# Side-Chain Substitutions in a Nanobody against a DUF427 Domain-Containing Protein

The target is a bacterial DUF427 domain-containing protein, and the binder is a nanobody of 119 residues. Every structure and every binding effect described here is a computational prediction, not a laboratory measurement. Both chains are numbered sequentially, so binder positions do not follow an antibody scheme.

Target sequence: MSDKSHKATAYLDDKVIAKTDAAVFLEGNYYFPKEDVSLDYFGESSRTYTCPWKGLANYKHLQVDGKVVEDAAWTYQAPSKAAEEITGHIAFDQSLGIRVVAEA

Starting binder sequence: QVKLQESGGGLVQPGESLTLSCAVSVRLSFVSGMGWYRQAPGKQREMVASIHYNGVTDYLDSVKGRFTVSRDNTKNTVKLQMNSLKPEDTAIYYCNALLSKGPELEDYWGQGTQVTVSS

The site on the target combines strand residues, among them F25, L26, N29, Y49, Y59 and W74, with loop residues such as E27, G28, R47 and W53. It offers aromatic surface alongside one acidic and one basic side chain, E27 and R47.

In the starting model, all three binder loops take part. In CDR1, F30 lies against G28, and S32 hydrogen-bonds to E27. In CDR2, H52 and Y53 rest on W53, and Y53 also meets L26. In CDR3, S100 hydrogen-bonds to N29, P103 sits among Y49, A57, Y59 and W74, E104 forms a salt bridge with R47, and the backbone of L105 hydrogen-bonds to Y49. This design is the first baseline.

## 1. S100M and G102D

This mutant carries S to M at position 100 and G to D at position 102, both in CDR3. In the baseline, S100 hydrogen-bonds to the target's N29, while G102 only grazes N29 and W74.

With the two substitutions introduced, the predicted affinity of the binder for the target falls sharply, and the baseline stands. Neither new side chain is placed reliably, so the contacts cannot explain the drop. One possible reason is size: both replacements are bulkier than the residues they displace.

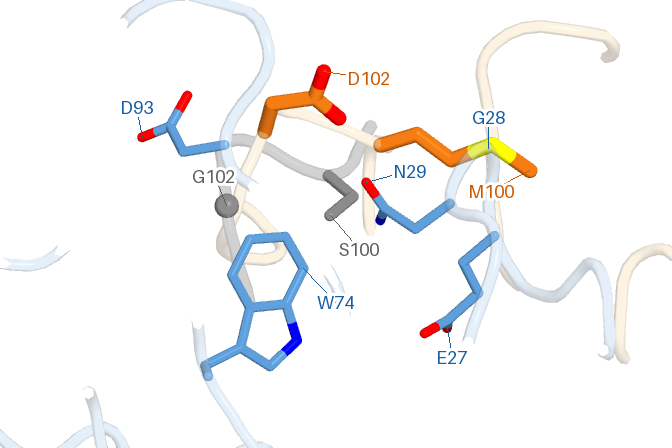
Close-up of S100M and G102D, with the old side chains in gray, the new ones in orange and target residues E27, G28, N29, W74 and D93 in blue. Only one of the repeated predictions is pictured each time, with dashes for its possible hydrogen bonds; only those that persist from model to model count as bonds in the text.

## 2. S29D and G102I

Here S becomes D at position 29 in CDR1, and G becomes I at position 102. S29 lies at the margin of F25, E27 and G28 on the target; G102 again has only slight contact with N29 and W74.

Predicted engagement of the target by this double variant wanes severely. The baseline is retained. The model gives no dependable position for D29 or I102. The acidic D29 may be poorly suited to a place near the target's own acidic E27, though the pair of changes cannot be separated.

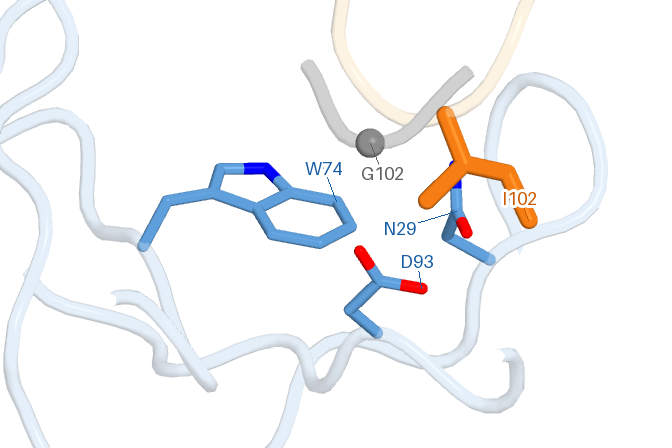
Close-up of G102I, with target residues N29, W74 and D93 drawn.

## 3. F30T and P103V

The substitutions are F to T at position 30 in CDR1 and P to V at position 103 in CDR3. F30 covers the target's G28, and P103 nestles among Y49, A57, Y59 and W74.

My guess, following the model, is that this pair weakens binding, and the baseline does not change. The new contacts are too uncertain to read. T30 lacks the broad aromatic face of F30, which may account for part of the loss, but V103 could equally be responsible.

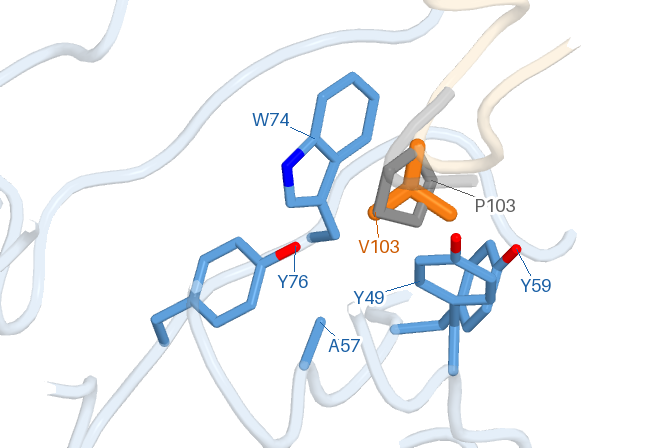
Close-up of P103V, with target residues Y49, A57, Y59, W74 and Y76 drawn.

## 4. S29T

This mutant has a single change, S to T at position 29. The serine has marginal contact with F25, E27 and G28.

Introduce S29T and what you get is essentially no predicted shift in binding; the serine therefore stays in the baseline. T29 keeps only a light touch on F25. The two side chains are both small and carry a hydroxyl, which probably explains why so little changes.

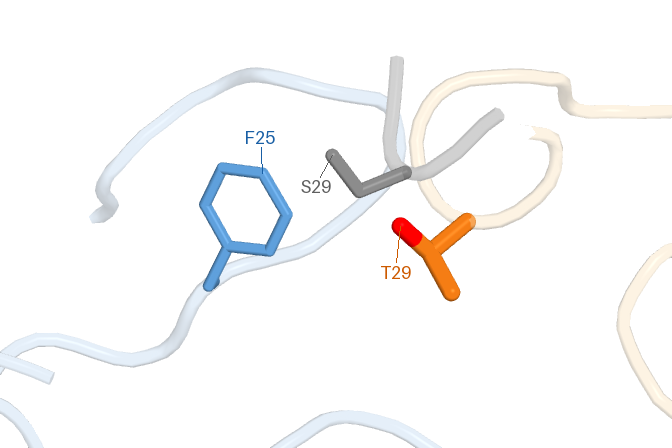
Close-up of S29T, with target residue F25 drawn.

## 5. F30I and S100R

F becomes I at position 30 and S becomes R at position 100. The baseline residues are the phenylalanine over G28 and the serine hydrogen-bonded to N29.

Binding-wise, the double variant is predicted to be impaired, and the baseline holds. Neither I30 nor R100 settles into a trustworthy position. The long, charged arginine may simply be too large a replacement for serine, although the loss of the aromatic ring at position 30 is not ruled out.

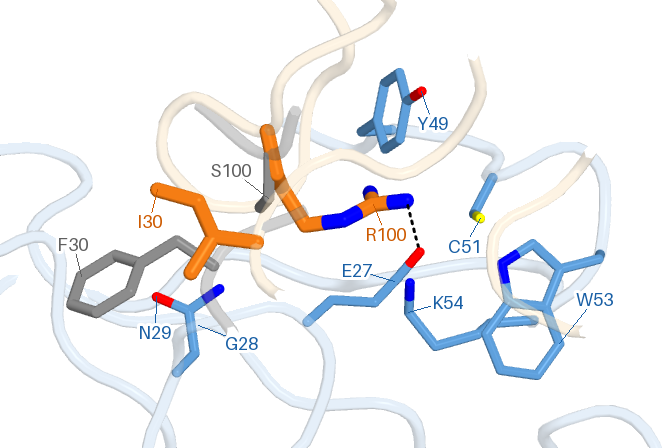
Close-up of F30I and S100R, with target residues E27, G28, N29, Y49, C51, W53 and K54 drawn.

## 6. Y53I and G102Q

The changes are Y to I at position 53 in CDR2 and G to Q at position 102 in CDR3. Y53 lies against the target's L26 and W53, and G102 brushes N29 and W74.

Under these substitutions, the affinity of this binder is predicted to move steeply downward. The baseline is kept. The model offers no firm contacts for either new residue. Isoleucine has no aromatic ring to set against W53, a plausible cost, but Q102 may contribute as much.

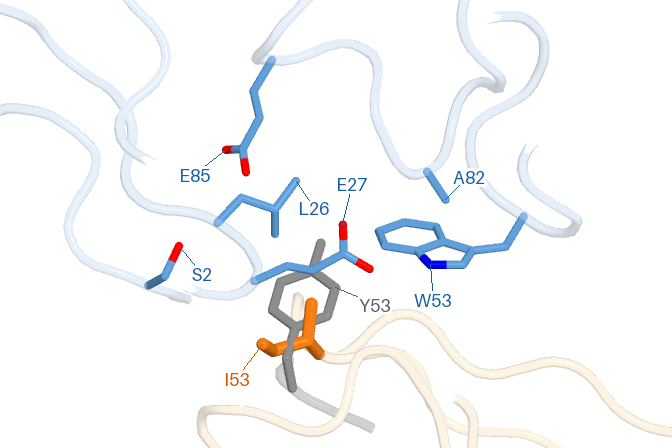
Close-up of Y53I, with target residues S2, L26, E27, W53, A82 and E85 drawn.

## 7. G102W and P103M

Two neighbours in CDR3 change together: G to W at position 102 and P to M at position 103. The glycine has slight contact with N29 and W74, whereas the proline is enclosed by Y49, A57, Y59 and W74.

With both introduced, the modelled affinity of the binder for the target falls a long way, and the baseline remains. The new side chains have no reliable placement. Tryptophan adds far more bulk than glycine leaves behind, so crowding is a reasonable suspicion.

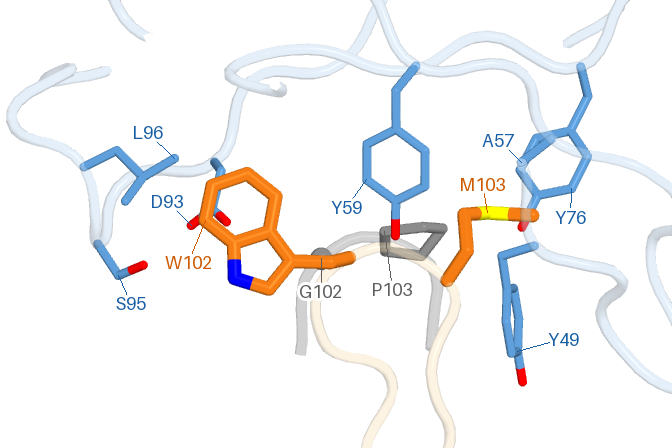
Close-up of G102W and P103M, laid onto the earlier design's pose, with target residues Y49, A57, Y59, Y76, D93, S95 and L96 drawn.

## 8. S32V and S100T

This mutant combines S to V at position 32 in CDR1 with S to T at position 100 in CDR3. In the baseline, S32 hydrogen-bonds to E27, and S100 does the same with N29.

Predicted engagement of the target by the double variant intensifies, and both substitutions enter the baseline. V32 now has slight contact with E27, and T100 with E27 and N29. Elsewhere, L28 reaches S95, F30 reaches E27, and the Y53 side chain hydrogen-bonds to the backbone of E27 while leaving L26. These new contacts probably outweigh the lost hydrogen bonds, but neither change can be credited alone.

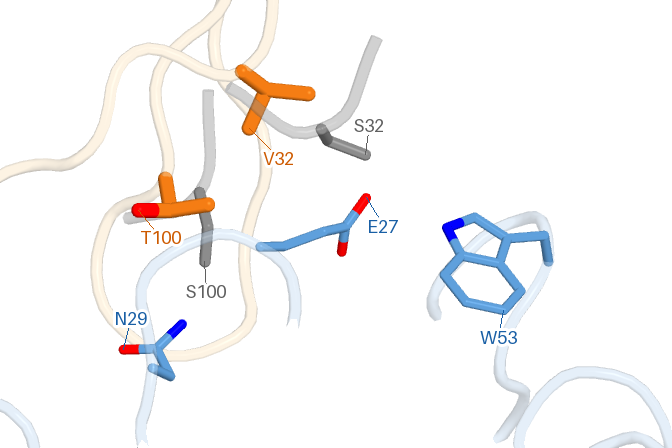
Close-up of S32V and S100T, with target residues E27, N29 and W53 drawn.

## 9. E104I

The single substitution is E to I at position 104 in CDR3. E104 forms a salt bridge with the target's R47, hydrogen-bonds to Y59 and lies against Y49.

My guess, on the model's evidence, is that E104I weakens binding here; the baseline keeps its glutamate. I104 still covers Y49, and Y53 gains contact with F25. The likely cost is electrostatic, because isoleucine has no charge to pair with R47.

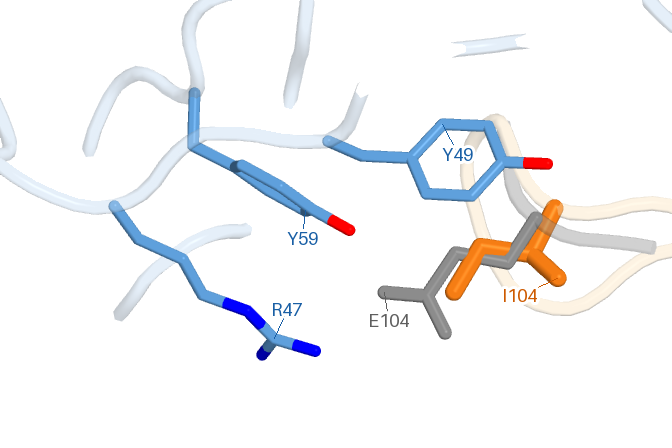
Close-up of E104I, with target residues R47, Y49 and Y59 drawn.

## 10. L28F and E104I

E104I returns, now accompanied by L to F at position 28 in CDR1. L28 touches the target's S95, and E104 has the same polar contacts with R47 and Y59 as before.

Introduce the pair and what you get is a predicted improvement in binding. Both changes join the baseline. F28 spans Q94 as well as S95, and I104 rests on Y49. As E104I alone is unfavorable, the larger aromatic side chain at position 28 probably helps, although L28F is not isolated here.

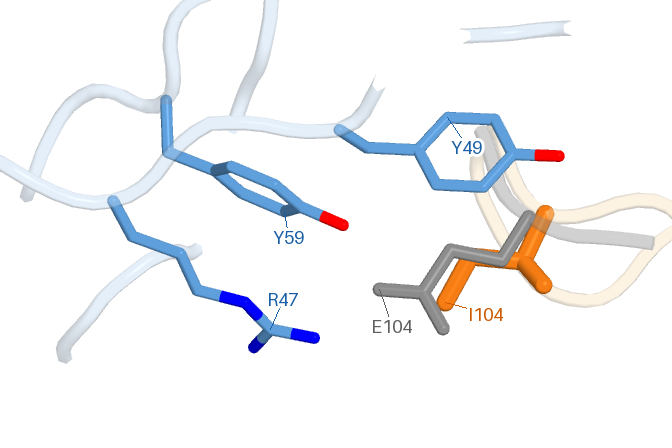
Close-up of E104I, with target residues R47, Y49 and Y59 drawn.

## 11. S29Y

Position 29 changes from S to Y. In the current baseline, S29 has no lasting contact with the target.

Binding-wise, the S29Y variant is predicted to be improved, and Y29 is carried forward. Yet the tyrosine makes no steady contact with the target either. The contacts leave this gain unexplained.

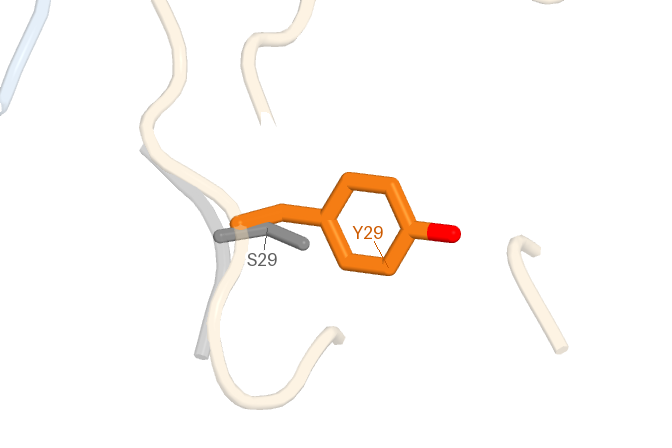
Close-up of S29Y, with no target residue near enough to be drawn.

## 12. F30L and I104K

F becomes L at position 30 and I becomes K at position 104. F30 now covers F25, E27 and G28 on the target, while I104 lies on Y49.

Under this pair, the computed affinity of the binder moves far downward, and the baseline is unaltered. L30 keeps F25 and G28 but loses E27, from which V32 and Y53 also withdraw. K104 remains on Y49 but sits close to R47. Repulsion between these two positive charges is a likely contributor.

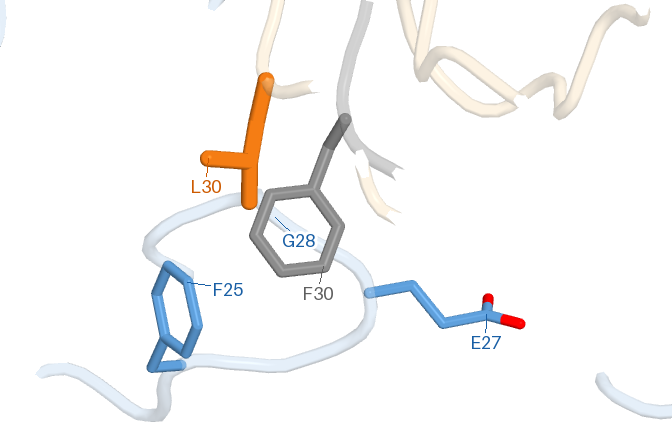
Close-up of F30L, with target residues F25, E27 and G28 drawn.

## 13. P103W

This mutant replaces P with W at position 103. The proline is in contact with the target's Y49, Y59 and W74.

With P103W introduced, the predicted affinity of the binder for the target falls heavily; proline stays in the baseline. No reliable placement emerges for W103. Its much larger side chain may not fit the space that proline fills.

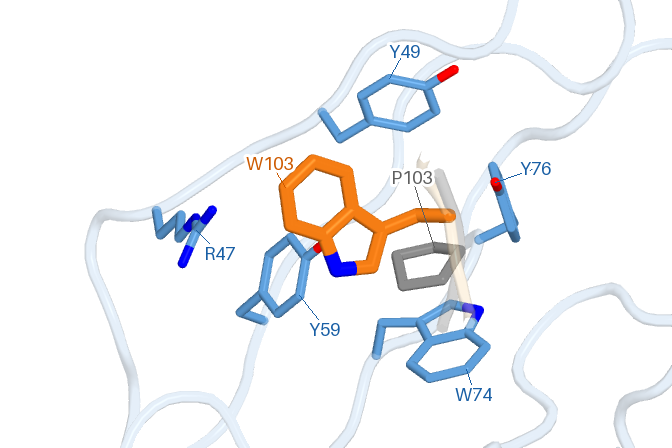
Close-up of P103W, with target residues R47, Y49, Y59, W74 and Y76 drawn.

## 14. F30Q and L105I

The substitutions are F to Q at position 30 and L to I at position 105 in CDR3. F30 covers F25, E27 and G28, and the backbone of L105 hydrogen-bonds to Y49.

Predicted engagement of the target by this variant wanes markedly, leaving the baseline in place. Neither new residue has a dependable pose. Glutamine gives up an aromatic ring for a polar chain, which may suit the neighbourhood of F25 poorly, but the share due to L105I is unknown.

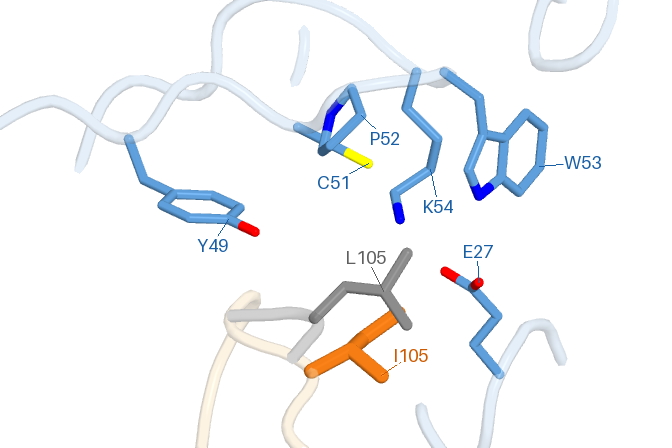
Close-up of L105I, with target residues E27, Y49, C51, P52, W53 and K54 drawn.

## 15. F28H and I104L

Here F becomes H at position 28 and I becomes L at position 104. F28 touches Q94 and S95, and I104 covers Y49.

My guess, as the model has it, is that the pair weakens binding, so the baseline persists. H28 retains S95 but loses Q94; L104 still meets Y49. Histidine is smaller and more polar than phenylalanine, a possible reason for the decline.

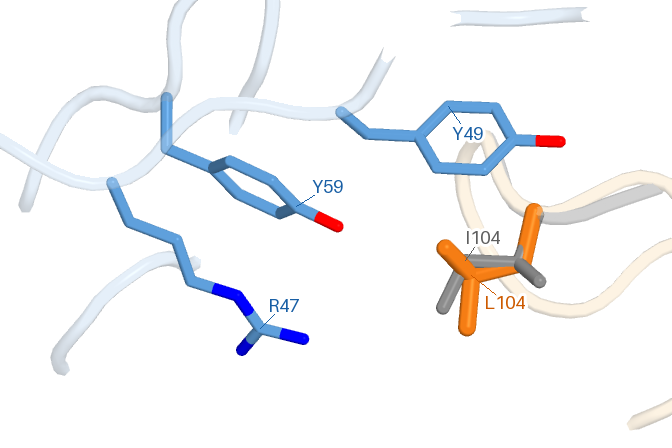
Close-up of I104L, with target residues R47, Y49 and Y59 drawn.

## 16. F30I and K101F

This mutant joins F to I at position 30 with K to F at position 101 in CDR3. F30 contacts F25, E27 and G28, whereas K101 is only marginally in touch with S95.

Introduce both and what you get is a large predicted decline in binding. The baseline is unchanged. The new side chains are not placed with confidence. Loss of the aromatic ring at position 30 may matter, but K101F cannot be excluded as the cause.

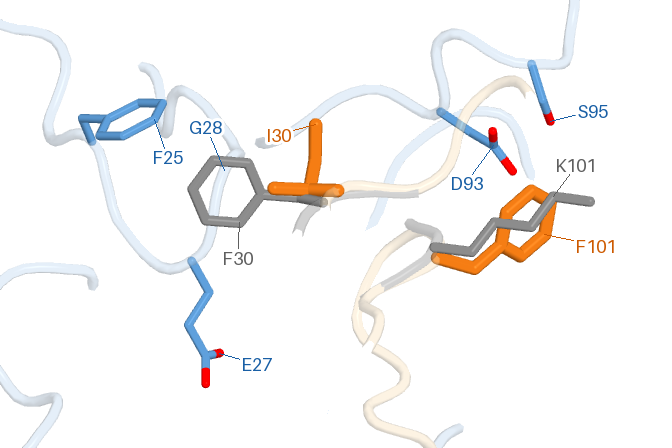
Close-up of F30I and K101F, with target residues F25, E27, G28, D93 and S95 drawn.

## 17. T100S and L105Q

T becomes S at position 100 and L becomes Q at position 105. The T100 side chain hydrogen-bonds to the backbone of E27 and also lies against that residue; the backbone of L105 hydrogen-bonds to Y49.

Binding-wise, the double variant is predicted to be impaired, and the baseline stays. S100 preserves the hydrogen bond but not the packing, perhaps because it lacks threonine's methyl group. Q105 keeps the backbone bond to Y49 and adds a hydrogen bond to E27, which evidently does not compensate in the model.

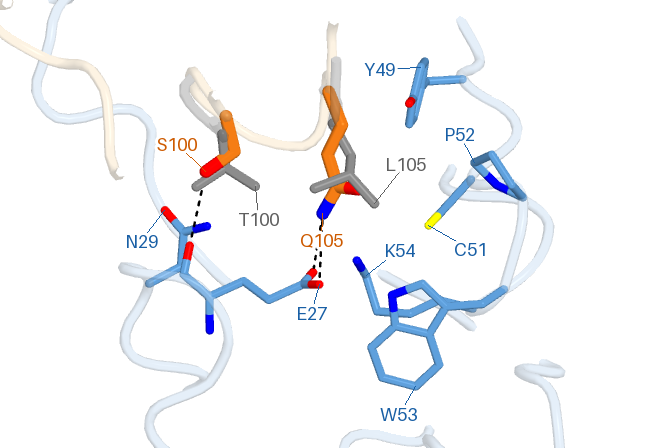
Close-up of T100S and L105Q, with target residues E27, N29, Y49, C51, P52, W53 and K54 drawn.

## 18. T100V and P103D

The changes are T to V at position 100 and P to D at position 103. T100 bonds to the backbone of E27, and P103 sits against Y49, Y59 and W74.

Under these substitutions, the predicted affinity of this binder moves far downward, and the baseline is kept. V100 has only slight contact with E27 and N29. D103 gains a salt bridge with K54 and a hydrogen bond to Y76, but loses Y59 and lies near E27, while V32 and Y53 lose their contacts with E27. Repulsion between D103 and E27 may offset the new polar contacts.

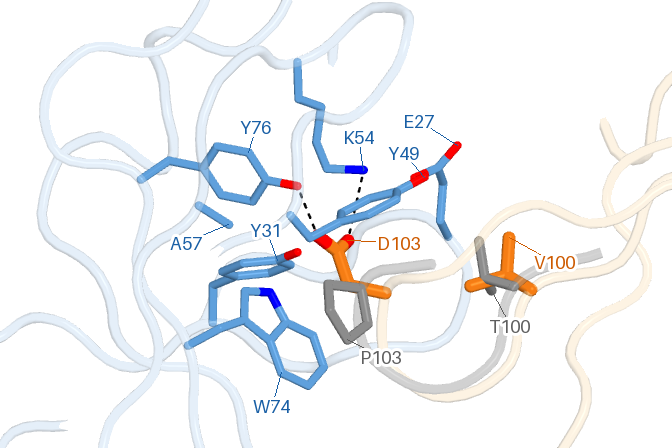
Close-up of T100V and P103D, with target residues E27, Y31, Y49, K54, A57, W74 and Y76 drawn.

## What this target wants from a binder

The overall best design is the baseline that stands after S29Y. It carries L28F, S29Y, S32V, S100T and E104I, and its predicted binding is far better than that of the starting design, with moderate confidence in the interface.

Final binder sequence: QVKLQESGGGLVQPGESLTLSCAVSVRFYFVVGMGWYRQAPGKQREMVASIHYNGVTDYLDSVKGRFTVSRDNTKNTVKLQMNSLKPEDTAIYYCNALLTKGPILEDYWGQGTQVTVSS

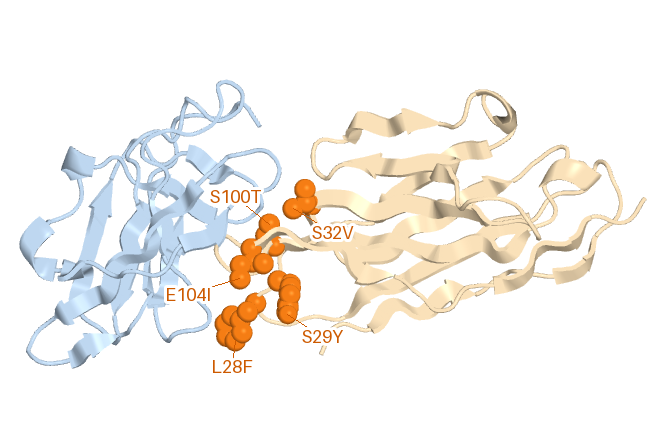
The whole final complex, with the target in pale blue, the binder in pale orange and the side chains that differ from the start shown as orange spheres.

The predictions favor an aromatic CDR1 surface. F30 covers F25, E27 and G28, and every mutant that replaces it with T, I, L or Q is worse, though always alongside a second change. F28 suits Q94 and S95, and Y29 helps without a visible contact. In CDR2, Y53 is best kept, since it reaches F25 and E27; its one replacement, by I, is also confounded.

In CDR3, position 100 favors a small side chain that can both hydrogen-bond and pack against E27, as threonine does. Position 102 favors glycine, whose backbone hydrogen-bonds to N29 in the final model; D, I, Q and W all accompany large losses, though never alone. Position 103 favors proline among Y49, Y59 and W74. Tryptophan fails there by itself in the predictions, and V, M and D fail in company.

Position 104 depends on its surroundings. Glutamate pairs well with R47 at first, and isoleucine is favorable only together with F28. Lysine, which shares R47's positive charge, is best avoided. L105 is worth keeping for its backbone bond to Y49, although its replacements are never tested alone. Overall, the predictions favor aromatic cover in CDR1 and a compact CDR3, and they advise against bulk at position 102 or an acidic side chain close to E27.